A phenylalanine on a helix is the most distinctive feature of this site: a broad, greasy ring that the binder's first two helices both lean against. It belongs to the DnaD domain-containing protein from Bacillales. The binder is an 81-residue minibinder.

Target sequence: MTKDKKGRKKVHRKVIHGTTPVERFQEIHGMTVEEWNEQQFKAKTGMTPEEWYTKQVKSTTPLDFIKEHYDTVTEDDIKLVKDLQLLGLKDGVINVLLDYVEIFSRIGMVHPLVREMGKNWHKENILTVEKAMVFVREEHKKYKESSEK
Starting binder sequence: SPSSEREARQIRALLEFLLELVRRGEVDPEVKNFIKYARRAVDQFAEKVPPEEAEELKRLIKEVEAEFERRARRERRRRRR

Modelled complex:
């Protein structure tokens, strides 16, 4: 019996001390929620999320990468990957590019967009997984800063 | 060709997504870059698809670009800099 007529067993959703739950977490633990999550991931897996992602994209062929996301590989996918490889992009870089376009667009790997961005990545010497991840991270920072203001 | 038509459908879906994104006020530099590459993709396919479809893609990218500029102008006024 958790209910009484004084309303003493009410649902409590109020902010205590005028701080948010996130701010309270930071005060108690001396780190952000993101930092804590990264520590937990590293304790469980032996590596940071970024290290894990880098390993995955470097060790997976682009066609296997596509198959893992879509369960199928089309003739158009094969041609796209071949075109990007002939352009000069390594497999790991292609995987980051595919992932970036898919995540942003939410409608999948838009092949014509992937081709145009791939041309730009080659032109700008974004030719390693590490550089590609920095590029994507910097683009997301610009987006996050804009939309929050 | 069938491949070109599939890619044109992908571009159309992208343009519709970008238009919706911009209409919600998402006018940051990353969105602007995607619009730029979408424009290049449309320009590349204008010669590869039927003229009616090329005109529709050109109309859509023009609308996305126009809406971006309208929304970006609104956002600059709100920031008061």
């Amino acid at each position: 019996m958790t209910k009484d007529k004084k309303g003493r067993k009410k649902v409590h959703r109020k902010v205590i001390h005028g701080t948010t739950p996130v701010e309270r977490f930071q005060e108690i633990h001396g780190m952000t929620v993101e930092e804590w999550n990264e520590q937990q991931f590293k304790a469980k897996t032996g590596m940071t999320p970024e290290e894990w992602y880098t390993k995955q994209v470097k060790s997976t062929t682009p066609l296997d990468f596509i198959k893992e996301h879509y369960d199928t590989v089309t003739e158009d996918d094969i041609k796209l990957v071949k075109d990007l490889q002939l352009l000069g992009l390594k497999d790991g870089v292609i995987n980051v590019l595919l992932d970036y376009v898919e995540i942003f667009s939410r409608i999948g790997m838009v092949h014509p967009l992937v081709r145009e961005m791939g041309k730009n990545w080659h032109k700008e010497n974004i030719l390693t997984v590490e550089k590609a991840m920095v590029f994507v991270r910097e683009e997301h920072k610009k987006y996050k800063e804009s939309s929050e203001k | 060709s069938p491949s070109s038509e599939r890619e044109a459908r992908q571009i159309r879906a992208l343009l519709e997504f970008l238009l919706e994104l911009v209409r919600r006020g998402e006018v940051d530099p990353e969105v602007k870059n995607f619009i730029k590459y979408a424009r290049r993709a449309v320009d590349q396919f204008a010669e590869k698809v039927p003229p009616e479809e090329a005109e529709e893609l050109k109309r859509l990218i023009k609308e996305v670009e126009a809406e971006f500029e309208r929304r970006a102008r609104r956002e600059r006024r709100r920031r008061r800099r």

That phenylalanine is the target's F104. Around it lie the target's Y100, L113 and M117, with P112 and V110 to one side and a charged, polar rim that includes D76, R115, E116, E139 and Y143. Binder helix 1 brings L14, F17 and L18 to the greasy part, and helix 2 brings V31 and F34. Every structure and binding effect described here is computed; the effects are plausible, but none has been measured.

## Round 1: F34Y

The replacement F34Y, on binder helix 2, is predicted to be strongly deleterious, so the starting design remains the running best. F34 sits against the target's Y100, F104, L113 and M117. With Y34, the model no longer settles on a reliable placement, so there are no new contacts to compare. A likely reason is that tyrosine's added hydroxyl brings polarity into a mostly greasy pocket.

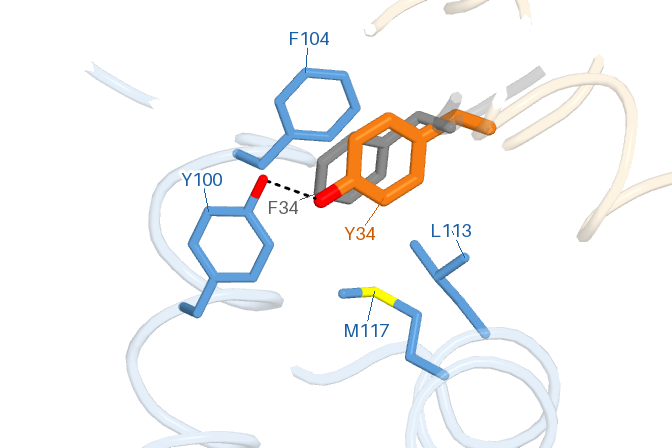
Close-up of F34Y, with the old side chain in gray, the new one in orange and the target's Y100, F104, L113 and M117 in blue. Throughout, dashed lines are the polar contacts of just the one model drawn; the text follows the consensus of the predictions, so the two can differ.

## Round 2: E7R, A13H, E26D

Three replacements arrive together: E7R and A13H on binder helix 1, and E26D in the loop after it. Predicted binding is greatly reduced, and the running best stays as it was. Before the change, E7 forms a salt bridge with the target's R115 and touches P112, A13 makes only slight contact with I107, and E26 hydrogen-bonds to Y143. Afterwards none of the three has a dependable position. E7R probably hurts, since it sets a positive charge against the positive R115, but the set cannot be divided into separate effects.

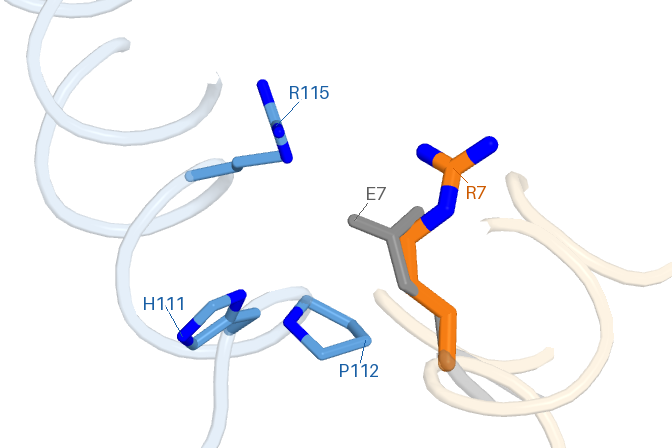
Close-up of E7R beside the target's H111, P112 and R115.

## Round 3: D28N

D28N, in the binder loop between helices 1 and 2, is expected to enhance affinity, and it becomes part of the running best. Both the old aspartate and the new asparagine rest against the target's Y143, so the listed contact does not explain the gain. What certainly changes is charge: N28 is similar in size to D28 but neutral, which may suit this edge of the site better.

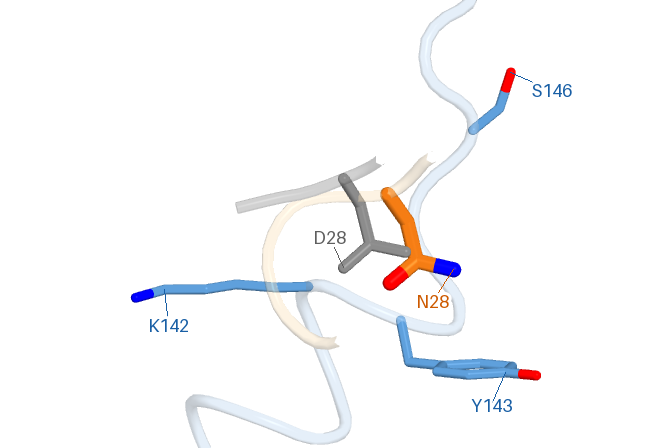
Close-up of D28N with the target's K142, Y143 and S146.

## Round 4: A13P, F34L, A41M

This round combines A13P on binder helix 1 with F34L and A41M on helix 2. Together they are predicted to be neutral, and the running best is kept. L34 still meets the target's F104 and picks up S105, but loses Y100, L113 and M117. M41 keeps A41's contact with P112 and adds L113, while P13 touches I107 as slightly as A13 does. The longer side chain at 41 may offset some of what the smaller one at 34 gives up, though the combination cannot show this.

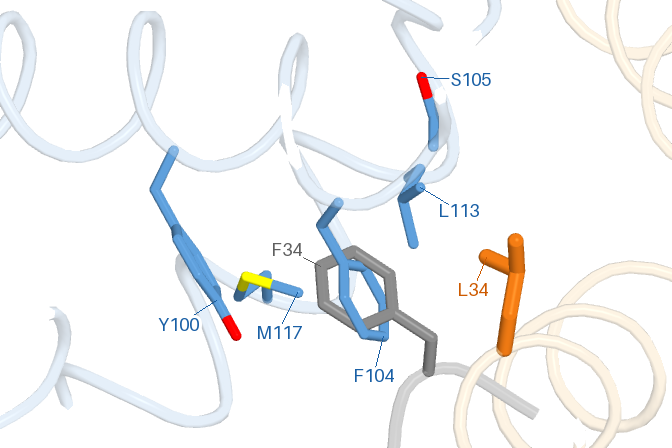
Close-up of F34L with the target's Y100, F104, S105, L113 and M117.

## Round 5: L21Y, Y37W, Q44K

L21Y on binder helix 1 is joined by Y37W and Q44K on helix 2. The trio is predicted to diminish binding severely, and it is not carried forward. L21 leans on the target's F104; Y37 lies against E116, M117 and N120 and hydrogen-bonds to N120; Q44 sits loosely near E116 and K119. The modelled variant gives no trustworthy position for any of the new side chains. Y37W removes the hydroxyl beside N120, a plausible cost, but blame cannot be assigned within the set.

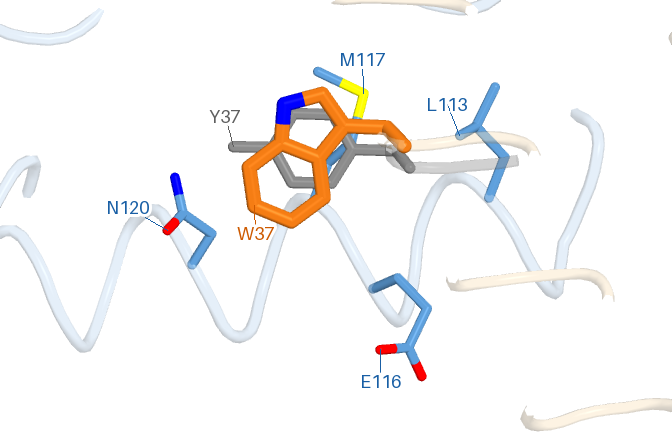
Close-up of Y37W with the target's L113, E116, M117 and N120.

## Round 6: L14K, E26A, F34Y

F34Y returns, now accompanied by L14K on helix 1 and E26A in the loop. The result is predicted to be strongly deleterious, leaving the running best untouched. L14 normally nestles against the target's V110 and L113, and E26 hydrogen-bonds to Y143; no replacement finds a reliable pose. F34Y alone fares just as badly in the first round, so it may account for much of this result. L14K also puts a charge among greasy neighbors, and its share stays unknown.

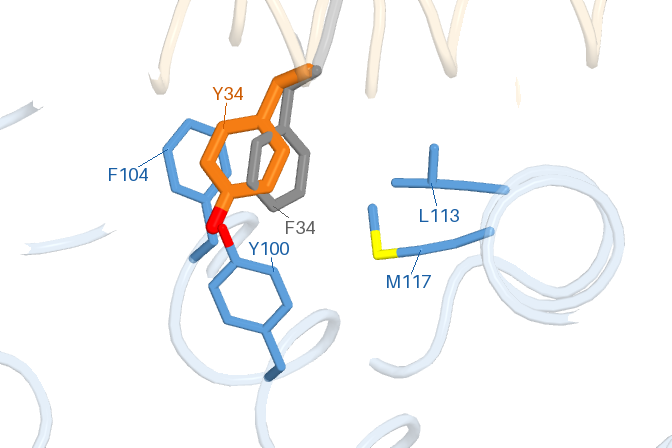
Close-up of F34Y, the variant laid onto the earlier design's pose, with the target's Y100, F104, L113 and M117.

## Round 7: F17W, E30D, R79E

The replacements are F17W on binder helix 1, E30D on helix 2 and R79E on helix 3. Affinity is expected to be reduced by a large margin, and the running best holds. W17 keeps F17's contacts with the target's F104 and S105 and even adds R106. D30, however, loses E30's hydrogen bond to Y100 and its contacts with E139 and Y143, gaining a hydrogen bond to H140. E79 has no steady partner, where R79 at least grazes K149. Aspartate's shorter side chain may explain the lost reach at position 30, but the three effects are not separated.

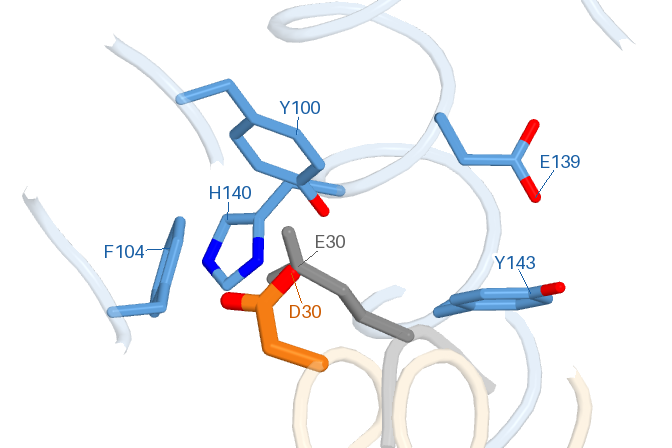
Close-up of E30D with the target's Y100, F104, E139, H140 and Y143.

## Round 8: P29E

For P29E, at the beginning of binder helix 2, predicted binding is unchanged, and the running best keeps its proline. Both side chains lie against the target's K142. Glutamate could in principle attract that lysine, yet no salt bridge appears in the model, which fits the flat result.

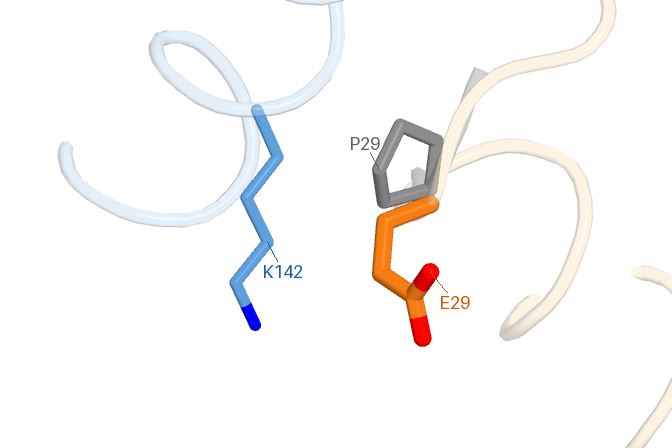
Close-up of P29E with the target's K142.

## Round 9: I11H

I11H, on binder helix 1, is predicted to be deleterious, so isoleucine stays. H11 still touches the target's P112, as I11 does. The losses lie nearby: binder S3 gives up its hydrogen bond to D76, and E7 gives up its salt bridge with R115. Histidine is also more polar than isoleucine, which may make it a poorer neighbor for the proline.

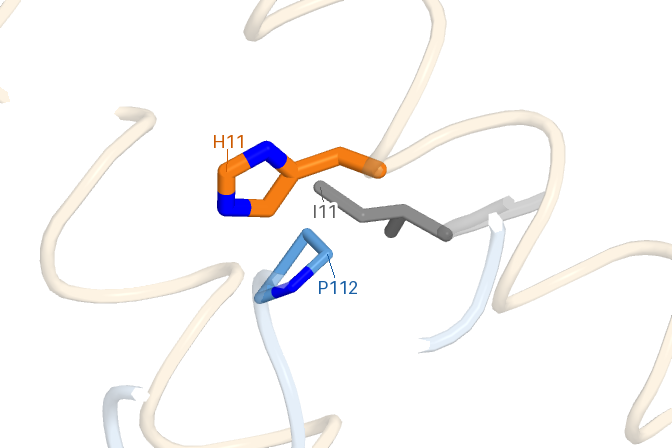
Close-up of I11H with the target's P112.

## Round 10: L21R, F34W, A41V

Here L21R on binder helix 1 is combined with F34W and A41V on helix 2. The set is predicted to boost binding, and all three replacements enter the running best. W34 retains F34's contacts with the target's Y100, F104, L113 and M117, adds V101 and S105, and hydrogen-bonds to Y100. V41 keeps P112 and gains E116, while R21 contacts F104 less closely than L21 does. The larger aromatic surface at 34 is a likely contributor, but no single replacement can claim the gain.

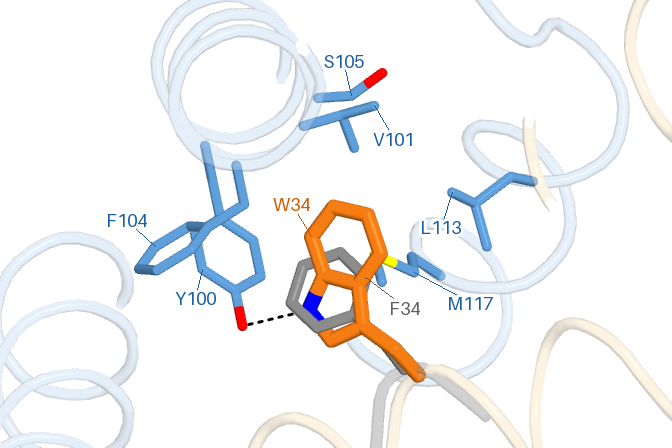
Close-up of F34W with the target's Y100, V101, F104, S105, L113 and M117.

## Round 11: L14F

L14F, on binder helix 1, stands alone in this round. Predicted binding is improved, and F14 joins the running best. L14 touches the target's V110 and L113; F14 keeps both and extends to F104 and S105. The bigger, still greasy ring probably covers more of the nonpolar surface. Binder E7 also regains its salt bridge with R115.

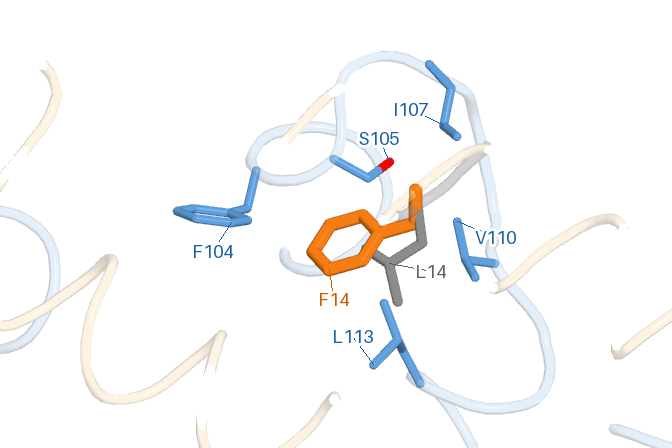
Close-up of L14F with the target's F104, S105, I107, V110 and L113.

## Round 12: V41N

V41N, on binder helix 2, is predicted to be highly deleterious, and the running best retains valine. V41 rests on the target's P112 and E116, whereas N41 comes with no dependable model of the interface. The polar amide is probably a poor match for the proline, where alanine, methionine and valine have all been accommodated.

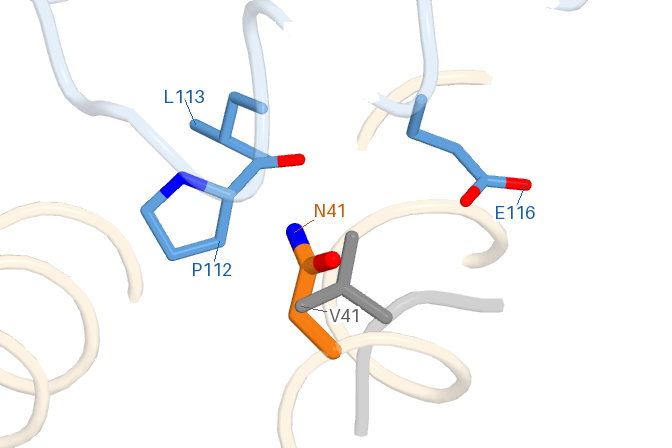
Close-up of V41N with the target's P112, L113 and E116.

## Round 13: R6Q, E30Y, R40M

R6Q on binder helix 1 comes with E30Y and R40M on helix 2. The combination is expected to reduce affinity sharply, and the running best does not change. Q6 loses R6's salt bridge with the target's D76. Y30 touches more residues than E30, including Y100 and H140, but swaps the hydrogen bond to Y100 for one to H140. M40 still lies against E116, without arginine's positive charge. Lost charge pairing may outweigh the extra contact, though the set leaves this unproven.

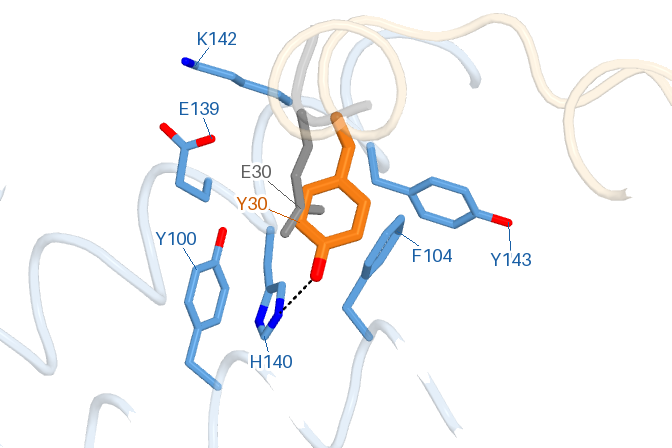
Close-up of E30Y with the target's Y100, F104, E139, H140, K142 and Y143.

## Round 14: F14Y

F14Y, on binder helix 1, is predicted to diminish binding, so phenylalanine remains in the running best. Y14 keeps the target's S105, V110 and L113 but loses F104. The two rings are close in size, so the added polar hydroxyl is the likely problem.

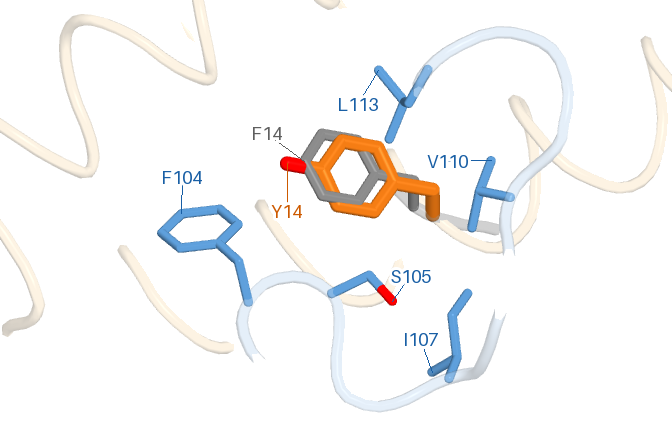
Close-up of F14Y with the target's F104, S105, I107, V110 and L113.

## Round 15: F45Y

F45Y, late in binder helix 2, is predicted to be neutral and is not carried forward. Either ring sits against the target's P112. Both are aromatic, and the hydroxyl seems to cost nothing noticeable here.

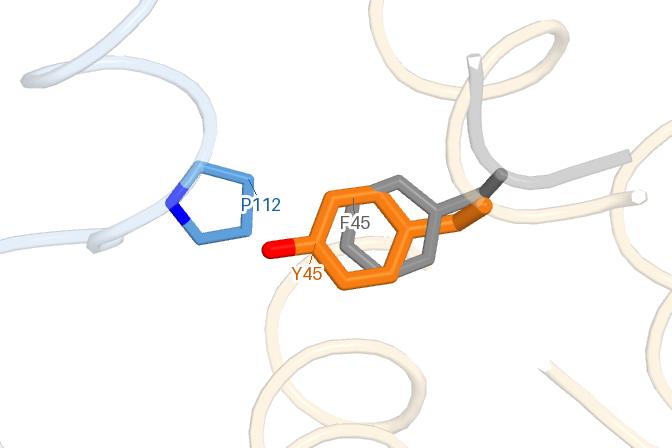
Close-up of F45Y with the target's P112.

## Round 16: E5Q, E30Y, Q44D

E5Q on binder helix 1 joins E30Y and Q44D on helix 2. Predicted binding is reduced, and the running best stands. Neither E5 nor Q5 has a steady partner on the target. Y30 again gains contacts but loses the hydrogen bond to Y100, and D44 loses Q44's hydrogen bond to E116. Aspartate there would carry the same charge as E116, a plausible penalty, though E30Y may also contribute.

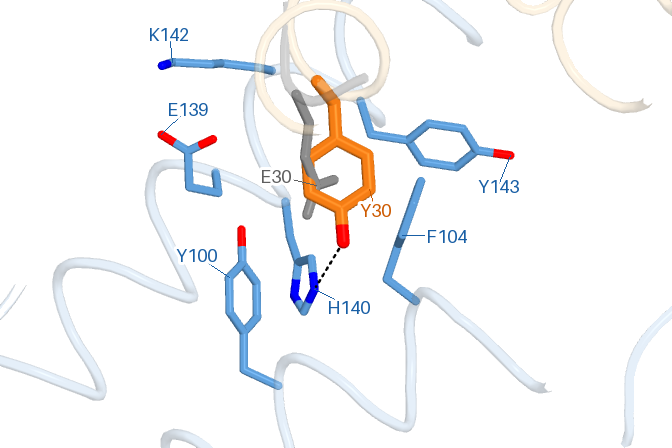
Close-up of E30Y with the target's Y100, F104, E139, H140, K142 and Y143.

## What this target wants from a binder

The overall best is the design from round 11, carrying D28N, L21R, F34W, A41V and L14F. It is predicted to bind far better than the start.

Final binder sequence: SPSSEREARQIRAFLEFLLERVRRGEVNPEVKNWIKYARRVVDQFAEKVPPEEAEELKRLIKEVEAEFERRARRERRRRRR

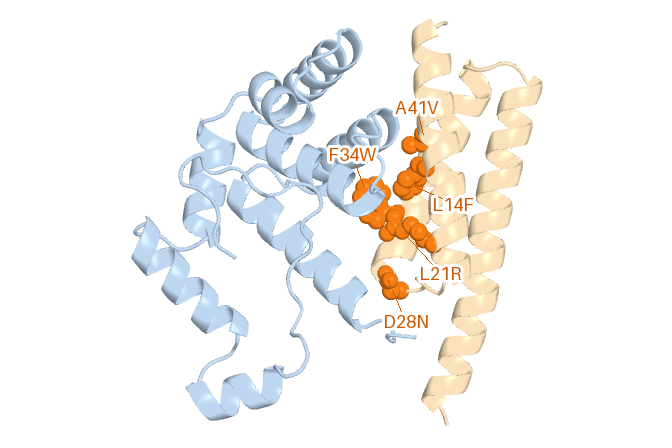
The whole final complex, target in pale blue and binder in pale orange, with the side chains that differ from the start shown as orange spheres.

The predictions favor large, greasy aromatics facing the target's F104 and L113. Binder position 14 wants phenylalanine: it beats leucine and tyrosine in single replacements. Position 34 suits phenylalanine or tryptophan, though tryptophan's benefit comes only within a set; tyrosine is best avoided. Beside P112, position 41 needs a nonpolar side chain rather than asparagine, and position 11 prefers isoleucine to histidine. Position 45 accepts phenylalanine or tyrosine.

Around this core, charge and hydrogen bonding matter. It seems wise to keep R6 facing the target's D76, E7 facing R115 and E30 reaching Y100, although replacements there were tried only in groups. The same doubt covers Y37 near N120 and Q44 near E116. At the edge, neutral N28 is favored over aspartate, while position 29 tolerates either proline or glutamate. The things to avoid are polar groups pressed into the greasy center, like charges set face to face, and the assumption that more contacts always mean stronger predicted binding.